# Fitting a minibinder to a DUF892 family protein

The binder covers a largely helical surface of a DUF892 family protein from Chitinophagaceae, where hydrophobic side chains lie among lysines and short loops. It is a 66-residue minibinder made of two helices joined by a loop.

Target sequence: MHSATIDTIKTELKQLPPKQVMELLLRLARFKKENKELLTYILFESANEHEYVEQVKKEISEEMEEIDGLPGYQYKKQFRKIQRKINKPIKYIGNKSATAELYLHMVRMISGKKKNNYLATFLNKSAEQYISKIEKLLPGIEDDLAADLRKQLKQIG

Starting binder: SRAEEARRLEARIRGLLDQLFDALDRWMRLIESGEASDPEVQEAVLRVRSILLQIFAANRRLDAVQ

All structures and outcomes here are computed, with each effect inferred by comparing modelled interfaces, and none is measured. Every substitution is made in the binder, and each step starts from the running best.

## 1. Position 42

Arginine in place of Gln42 gives a better predicted binder, which becomes the running best. The second-helix glutamine hydrogen-bonds to the backbone of target Ser46, whereas the longer, positive arginine forms a salt bridge with target Glu49. This charge pairing probably explains the gain.

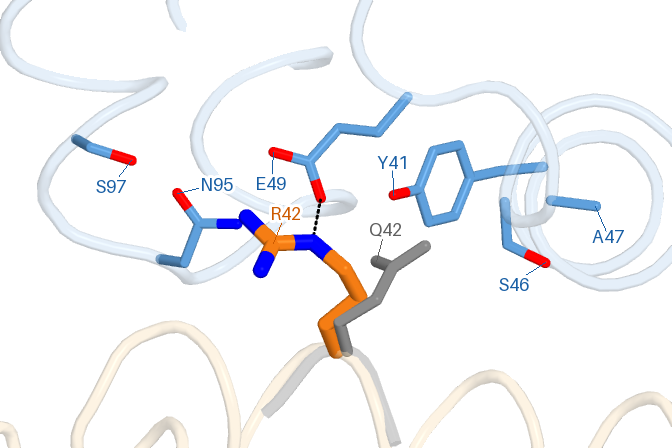
Arginine in place of Gln42 near target Ser46 and Glu49, with the old side chain gray, the new one orange and target residues blue. The close-ups each come from a single predicted structure, whose polar contacts are dashed; only those that persist from model to model count as bonds in the text.

## 2. Positions 14, 34 and 41

With aspartate in place of Arg14 and alanine in place of both Gly34 and Val41, predicted affinity is lower. Positions 14 and 34 lose hydrogen bonds to target Lys14 and Lys96, respectively, and Ala41 is too short to rest against target Asn95. Any of these losses could matter.

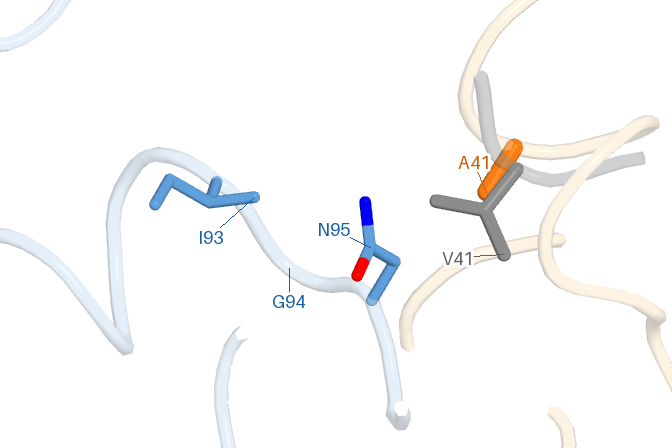
Alanine in place of Val41, beside target Ile93, Gly94 and Asn95.

## 3. Positions 14 and 27

Lysine in place of Arg14 and arginine in place of Trp27 make the predicted affinity higher, and both are carried forward. Position 14 loses its hydrogen bond to the backbone of target Lys14. Further along the first helix, position 27 trades packing on target Ile42 for a hydrogen bond to the backbone of target Tyr92, while binder Val45 settles against Ile42. The new bond is a plausible benefit, though the substitutions are not tested separately.

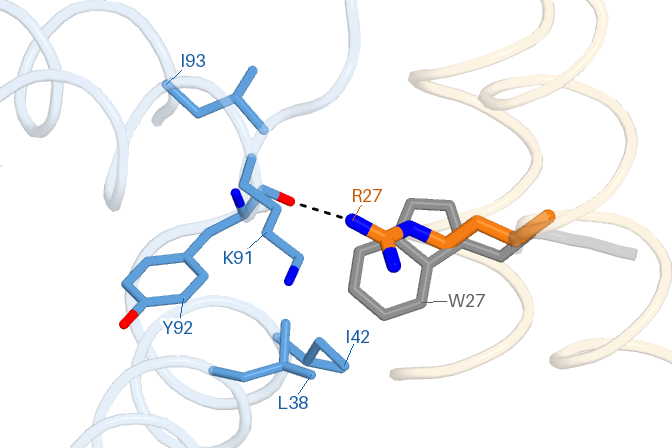
Arginine in place of Trp27, near target Leu38, Ile42 and Tyr92.

## 4. Positions 17, 34 and 49

Phenylalanine in place of Leu17, arginine in place of Gly34 and isoleucine in place of Arg49 yield a far poorer predicted binder. The complex cannot be modelled reliably, so no single cause emerges. The original residues engage separate parts of the target: Leu17 meets Val21, Gly34 bonds to Lys96, and Arg49 lies across Ile42 and Leu43.

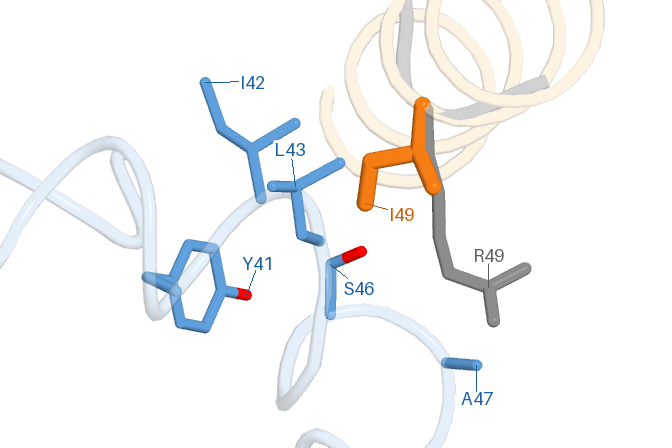
Isoleucine in place of Arg49, laid onto the earlier design's pose beside target Ile42 and Leu43.

## 5. Position 49

Glycine in place of Arg49 scores below the running best. Arginine's aliphatic stem covers target Ile42 and Leu43, and the residue also hydrogen-bonds to the Leu43 backbone. Glycine gives up nearly all of this and tends to destabilize helices. New packing by binder Val45 and Leu53 apparently cannot compensate.

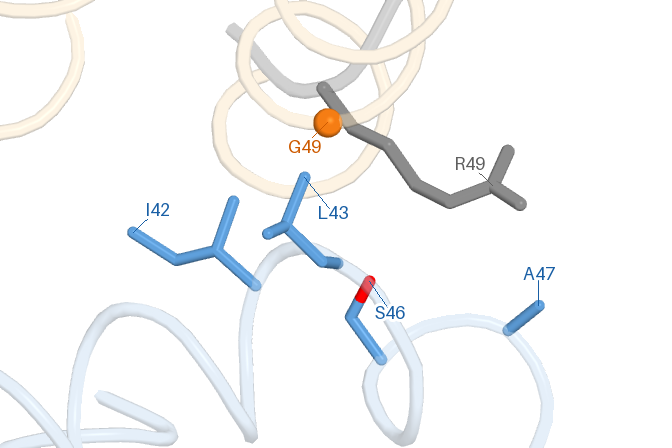
Glycine in place of Arg49, facing target Ile42 and Leu43.

## 6. Positions 38 and 52

Predicted affinity is much lower with glutamate in place of Asp38 and tyrosine in place of Leu52, and the binder's placement becomes uncertain. Asp38, at the start of the second helix, hydrogen-bonds to the backbone of target Lys96 and Ser97, while Leu52 rests on target Leu43. A longer acid might misalign those bonds, or the ring might crowd Leu43.

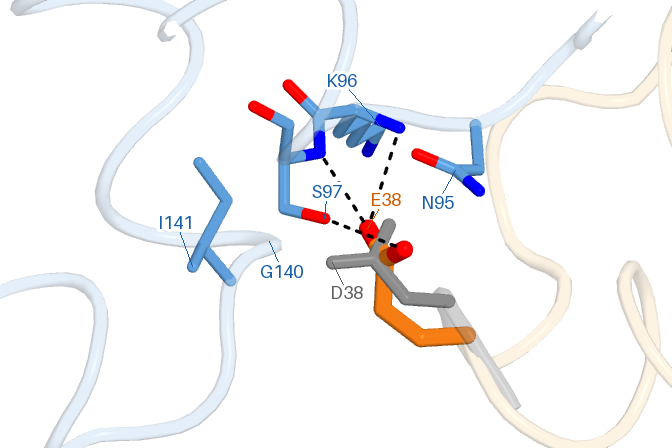
Glutamate in place of Asp38, near target Asn95, Lys96 and Ser97.

## 7. Positions 27 and 49

Methionine in place of Arg27, together with isoleucine in place of Arg49, scores far below the running best. No dependable arrangement emerges. Neither new side chain can donate a hydrogen bond, which may matter where the arginines reach the backbone of target Tyr92 and Leu43.

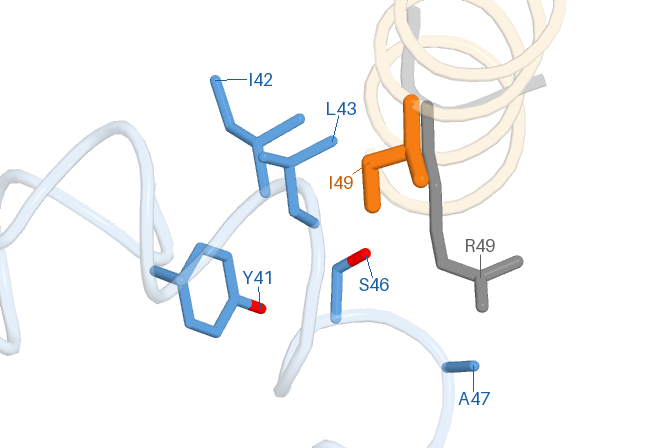
Isoleucine in place of Arg49, superimposed on the earlier design's pose near target Ile42, Leu43 and Ser46.

## 8. Positions 34 and 45

Glutamate in place of Gly34 and alanine in place of Val45 make a poorer predicted binder. The loop keeps its backbone hydrogen bond to target Lys96, so that bond does not require glycine. Ala45, however, only grazes target Ile42 and Ser46, where valine fits closely. Lost packing or a less flexible loop could be responsible.

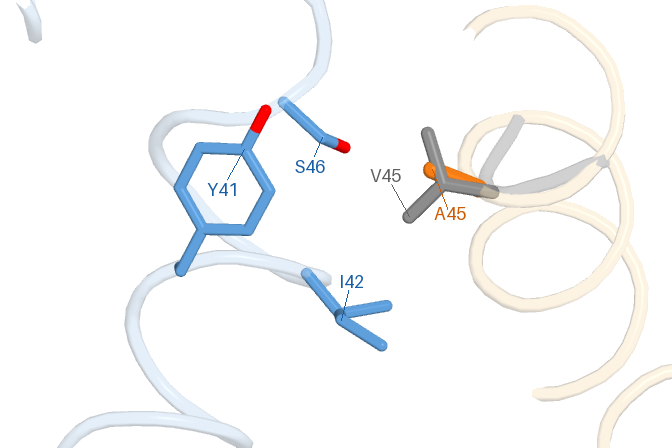
Alanine in place of Val45, beside target Tyr41, Ile42 and Ser46.

## 9. Positions 27 and 32

With tryptophan in place of Arg27 and arginine in place of Glu32, predicted affinity is far lower. The ring packs against target Leu38 and Ile42, but the hydrogen bond to target Tyr92 disappears. Position 32 makes no lasting contact in either form. Hydrophobic packing thus seems a poor exchange for the bond, although the charge reversal may contribute.

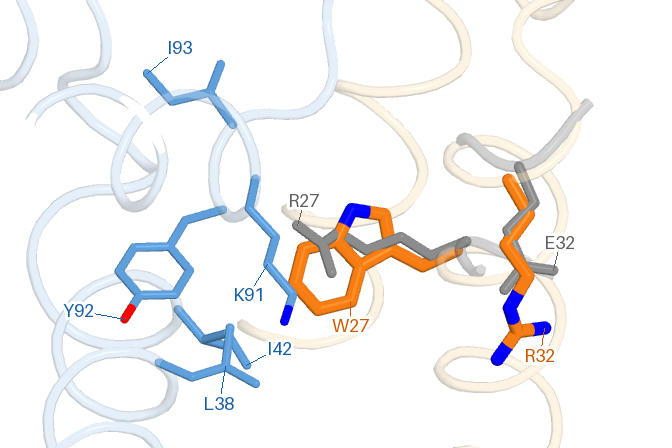
Tryptophan in place of Arg27 and arginine in place of Glu32, shown with target Leu38, Ile42 and Tyr92.

## 10. Positions 27 and 35

A design with isoleucine in place of Arg27 and phenylalanine in place of Glu35 is a much poorer predicted binder, with no trustworthy docked structure. Glu35, in the loop, only brushes target Lys96. Losing arginine's bond to target Tyr92 is therefore the likelier cause, though this pair cannot establish it.

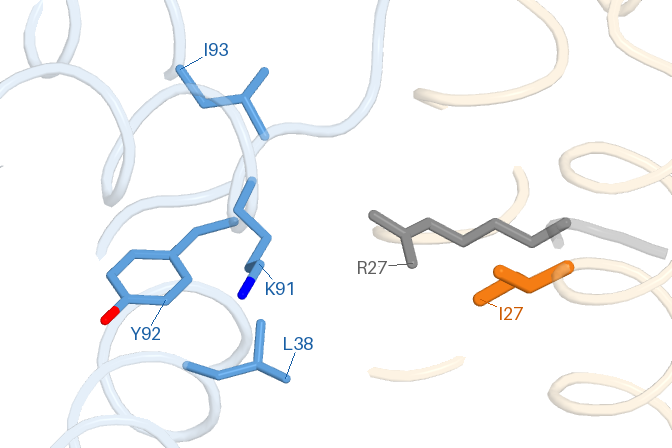
Isoleucine in place of Arg27, near target Lys91, Tyr92 and Ile93.

## 11. Positions 14, 46 and 55

Histidine in place of Lys14, glutamate in place of Leu46 and methionine in place of Ile55 score above the running best, and all are kept. His14 hydrogen-bonds to the backbone of target Leu16 and packs on target Pro18. The longer Met55 lies against target Met22, which isoleucine hardly reaches. Binder Arg27 also gains a bond to the backbone of target Lys91.

Together these gains seem to outweigh the packing lost by position 46 on target Ser46 and Ala47, and by binder Val45 on target Ile42 and Ser46.

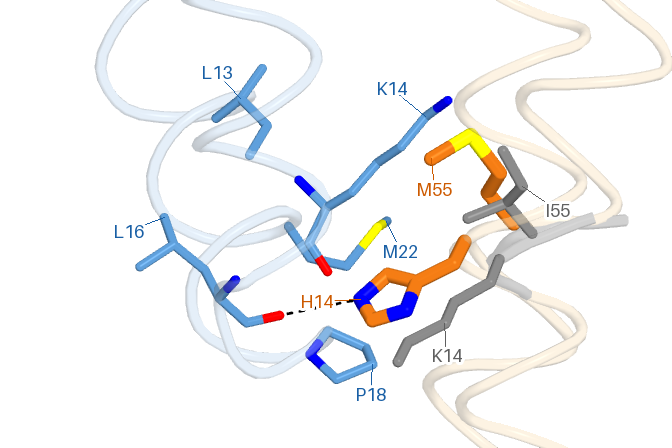
Histidine in place of Lys14 and methionine in place of Ile55, with target Leu16, Pro18 and Met22.

## 12. Positions 21, 42 and 48

Tyrosine in place of Phe21, histidine in place of Arg42 and isoleucine in place of Val48 leave predicted affinity much lower. The ring at 21 shifts from target Leu13 toward Ile6, while position 48 still meets target Ile42. Histidine, shorter and mostly neutral, loses the salt bridge to target Glu49 and a hydrogen bond to target Ser97. Step 1 makes this a likely contributor.

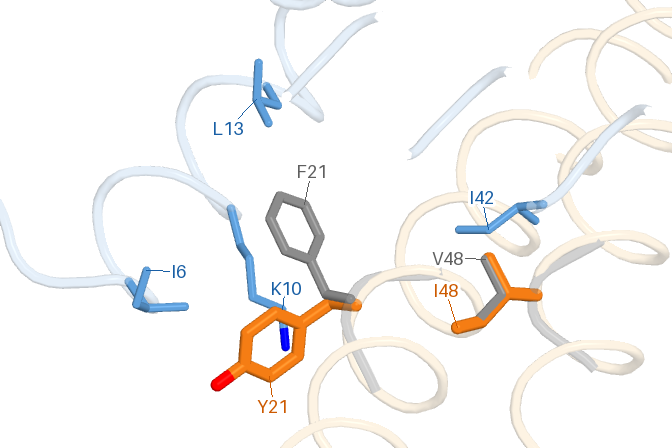
Tyrosine in place of Phe21 and isoleucine in place of Val48, with target Ile6, Lys10, Leu13 and Ile42.

## 13. Position 49

Histidine in place of Arg49 gives a poorer predicted binder. It preserves both the packing on target Ile42 and Leu43 and the backbone hydrogen bond, so its own contacts do not explain the result. Binder Leu53 does slip off Leu43, which may play a part.

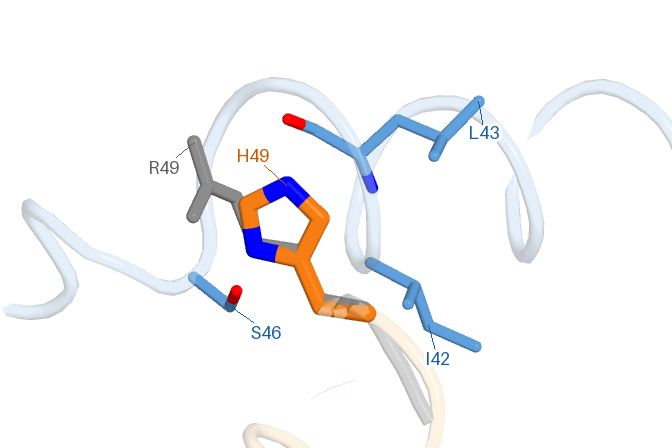
Histidine in place of Arg49, beside target Ile42, Leu43 and Ser46.

## 14. Positions 27 and 55

The combination of tyrosine in place of Arg27 and isoleucine in place of Met55 scores below the running best. Tyrosine packs on target Ile42 and keeps the bond to target Tyr92, but not the one to Lys91. Ile55 and binder Asn59 both lose their hold on target Met22. Either site could account for the decline.

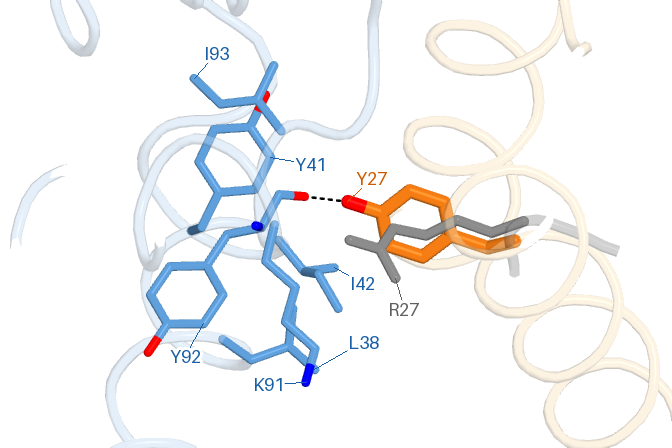
Tyrosine in place of Arg27, near target Ile42, Lys91 and Tyr92.

## 15. Positions 13 and 21

With methionine in place of both Ile13 and Phe21, predicted affinity is about the same, and the running best stands. Met13 keeps target Pro18 and also reaches target Met22, while Met21 keeps target Lys10 but loses Leu13. The effects may cancel, or both sites may tolerate a flexible hydrophobic side chain.

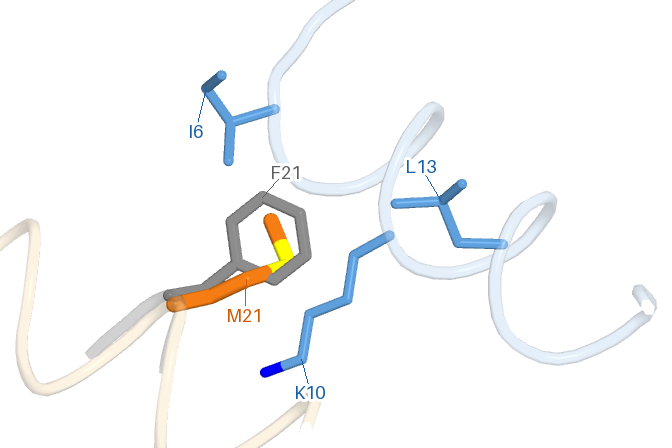
Methionine in place of Phe21, beside target Ile6, Lys10 and Leu13.

## 16. Positions 27, 45 and 59

Predicted affinity is lower with tyrosine in place of Arg27, isoleucine in place of Val45 and alanine in place of Asn59. Tyrosine again bonds to target Tyr92 but misses Lys91. Ile45 only skims the target, like the valine it replaces, and Ala59 falls short of target Met22. As in step 14, losses at two sites leave the cause unresolved.

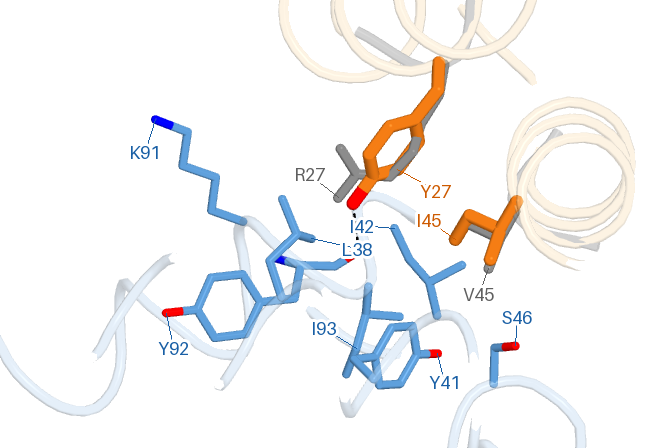
Isoleucine in place of Val45 and tyrosine in place of Arg27, with target Tyr41, Ile42, Lys91 and Tyr92.

## 17. Position 27

Isoleucine in place of Arg27, on its own, makes a far poorer predicted binder. The short, nonpolar side chain loses the bonds to the backbone of target Lys91 and Tyr92 and finds no stable contact instead. This suggests that the site needs a long hydrogen-bond donor, and that this substitution could suffice to explain step 10.

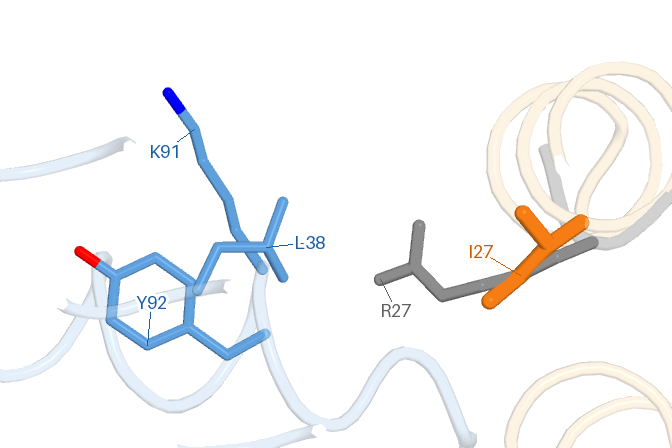
Isoleucine in place of Arg27, facing target Leu38, Lys91 and Tyr92.

## What the predictions favor

The best design overall comes from step 11 and differs from the start by His14, Arg27, Arg42, Glu46 and Met55. It is a far better predicted binder, with a confidently modelled interface.

Final binder: SRAEEARRLEARIHGLLDQLFDALDRRMRLIESGEASDPEVREAVERVRSILLQMFAANRRLDAVQ

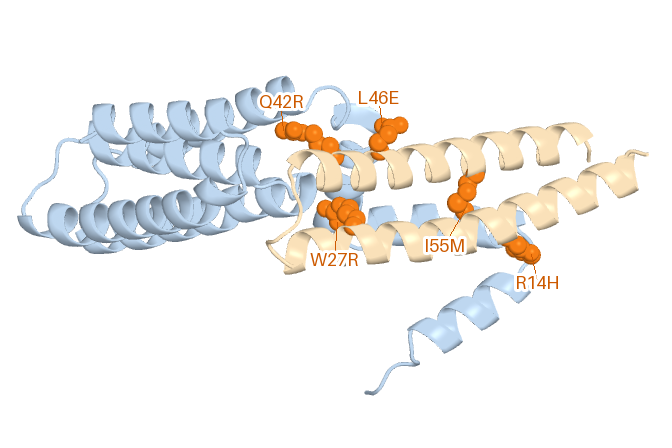
The final complex, with the target pale blue, the binder pale orange and side chains that differ from the start as orange spheres.

The predictions most clearly favor three binder arginines, each supported by a single substitution. Arg27 reaches the backbone of target Lys91 and Tyr92, Arg42 pairs with target Glu49, and Arg49 covers target Ile42 and Leu43 while bonding to the backbone.

Support for the other positions comes from grouped substitutions and modelled contacts. It favors histidine at 14 for target Leu16 and Pro18, a long hydrophobic residue at 55 for target Met22, and the short Asp38 for target Lys96 and Ser97. Binder Leu17, Phe21, Leu52 and Phe56 supply hydrophobic packing, while Asp18 and Asp63 pair with target Lys14 and Lys19.

The predictions argue against nonpolar residues at 27, glycine or histidine at 49, and giving up the positive charge at 42. Alanine at 41, 45 or 59 and larger residues at 38 or 52 also warrant caution, although they appear only in combinations.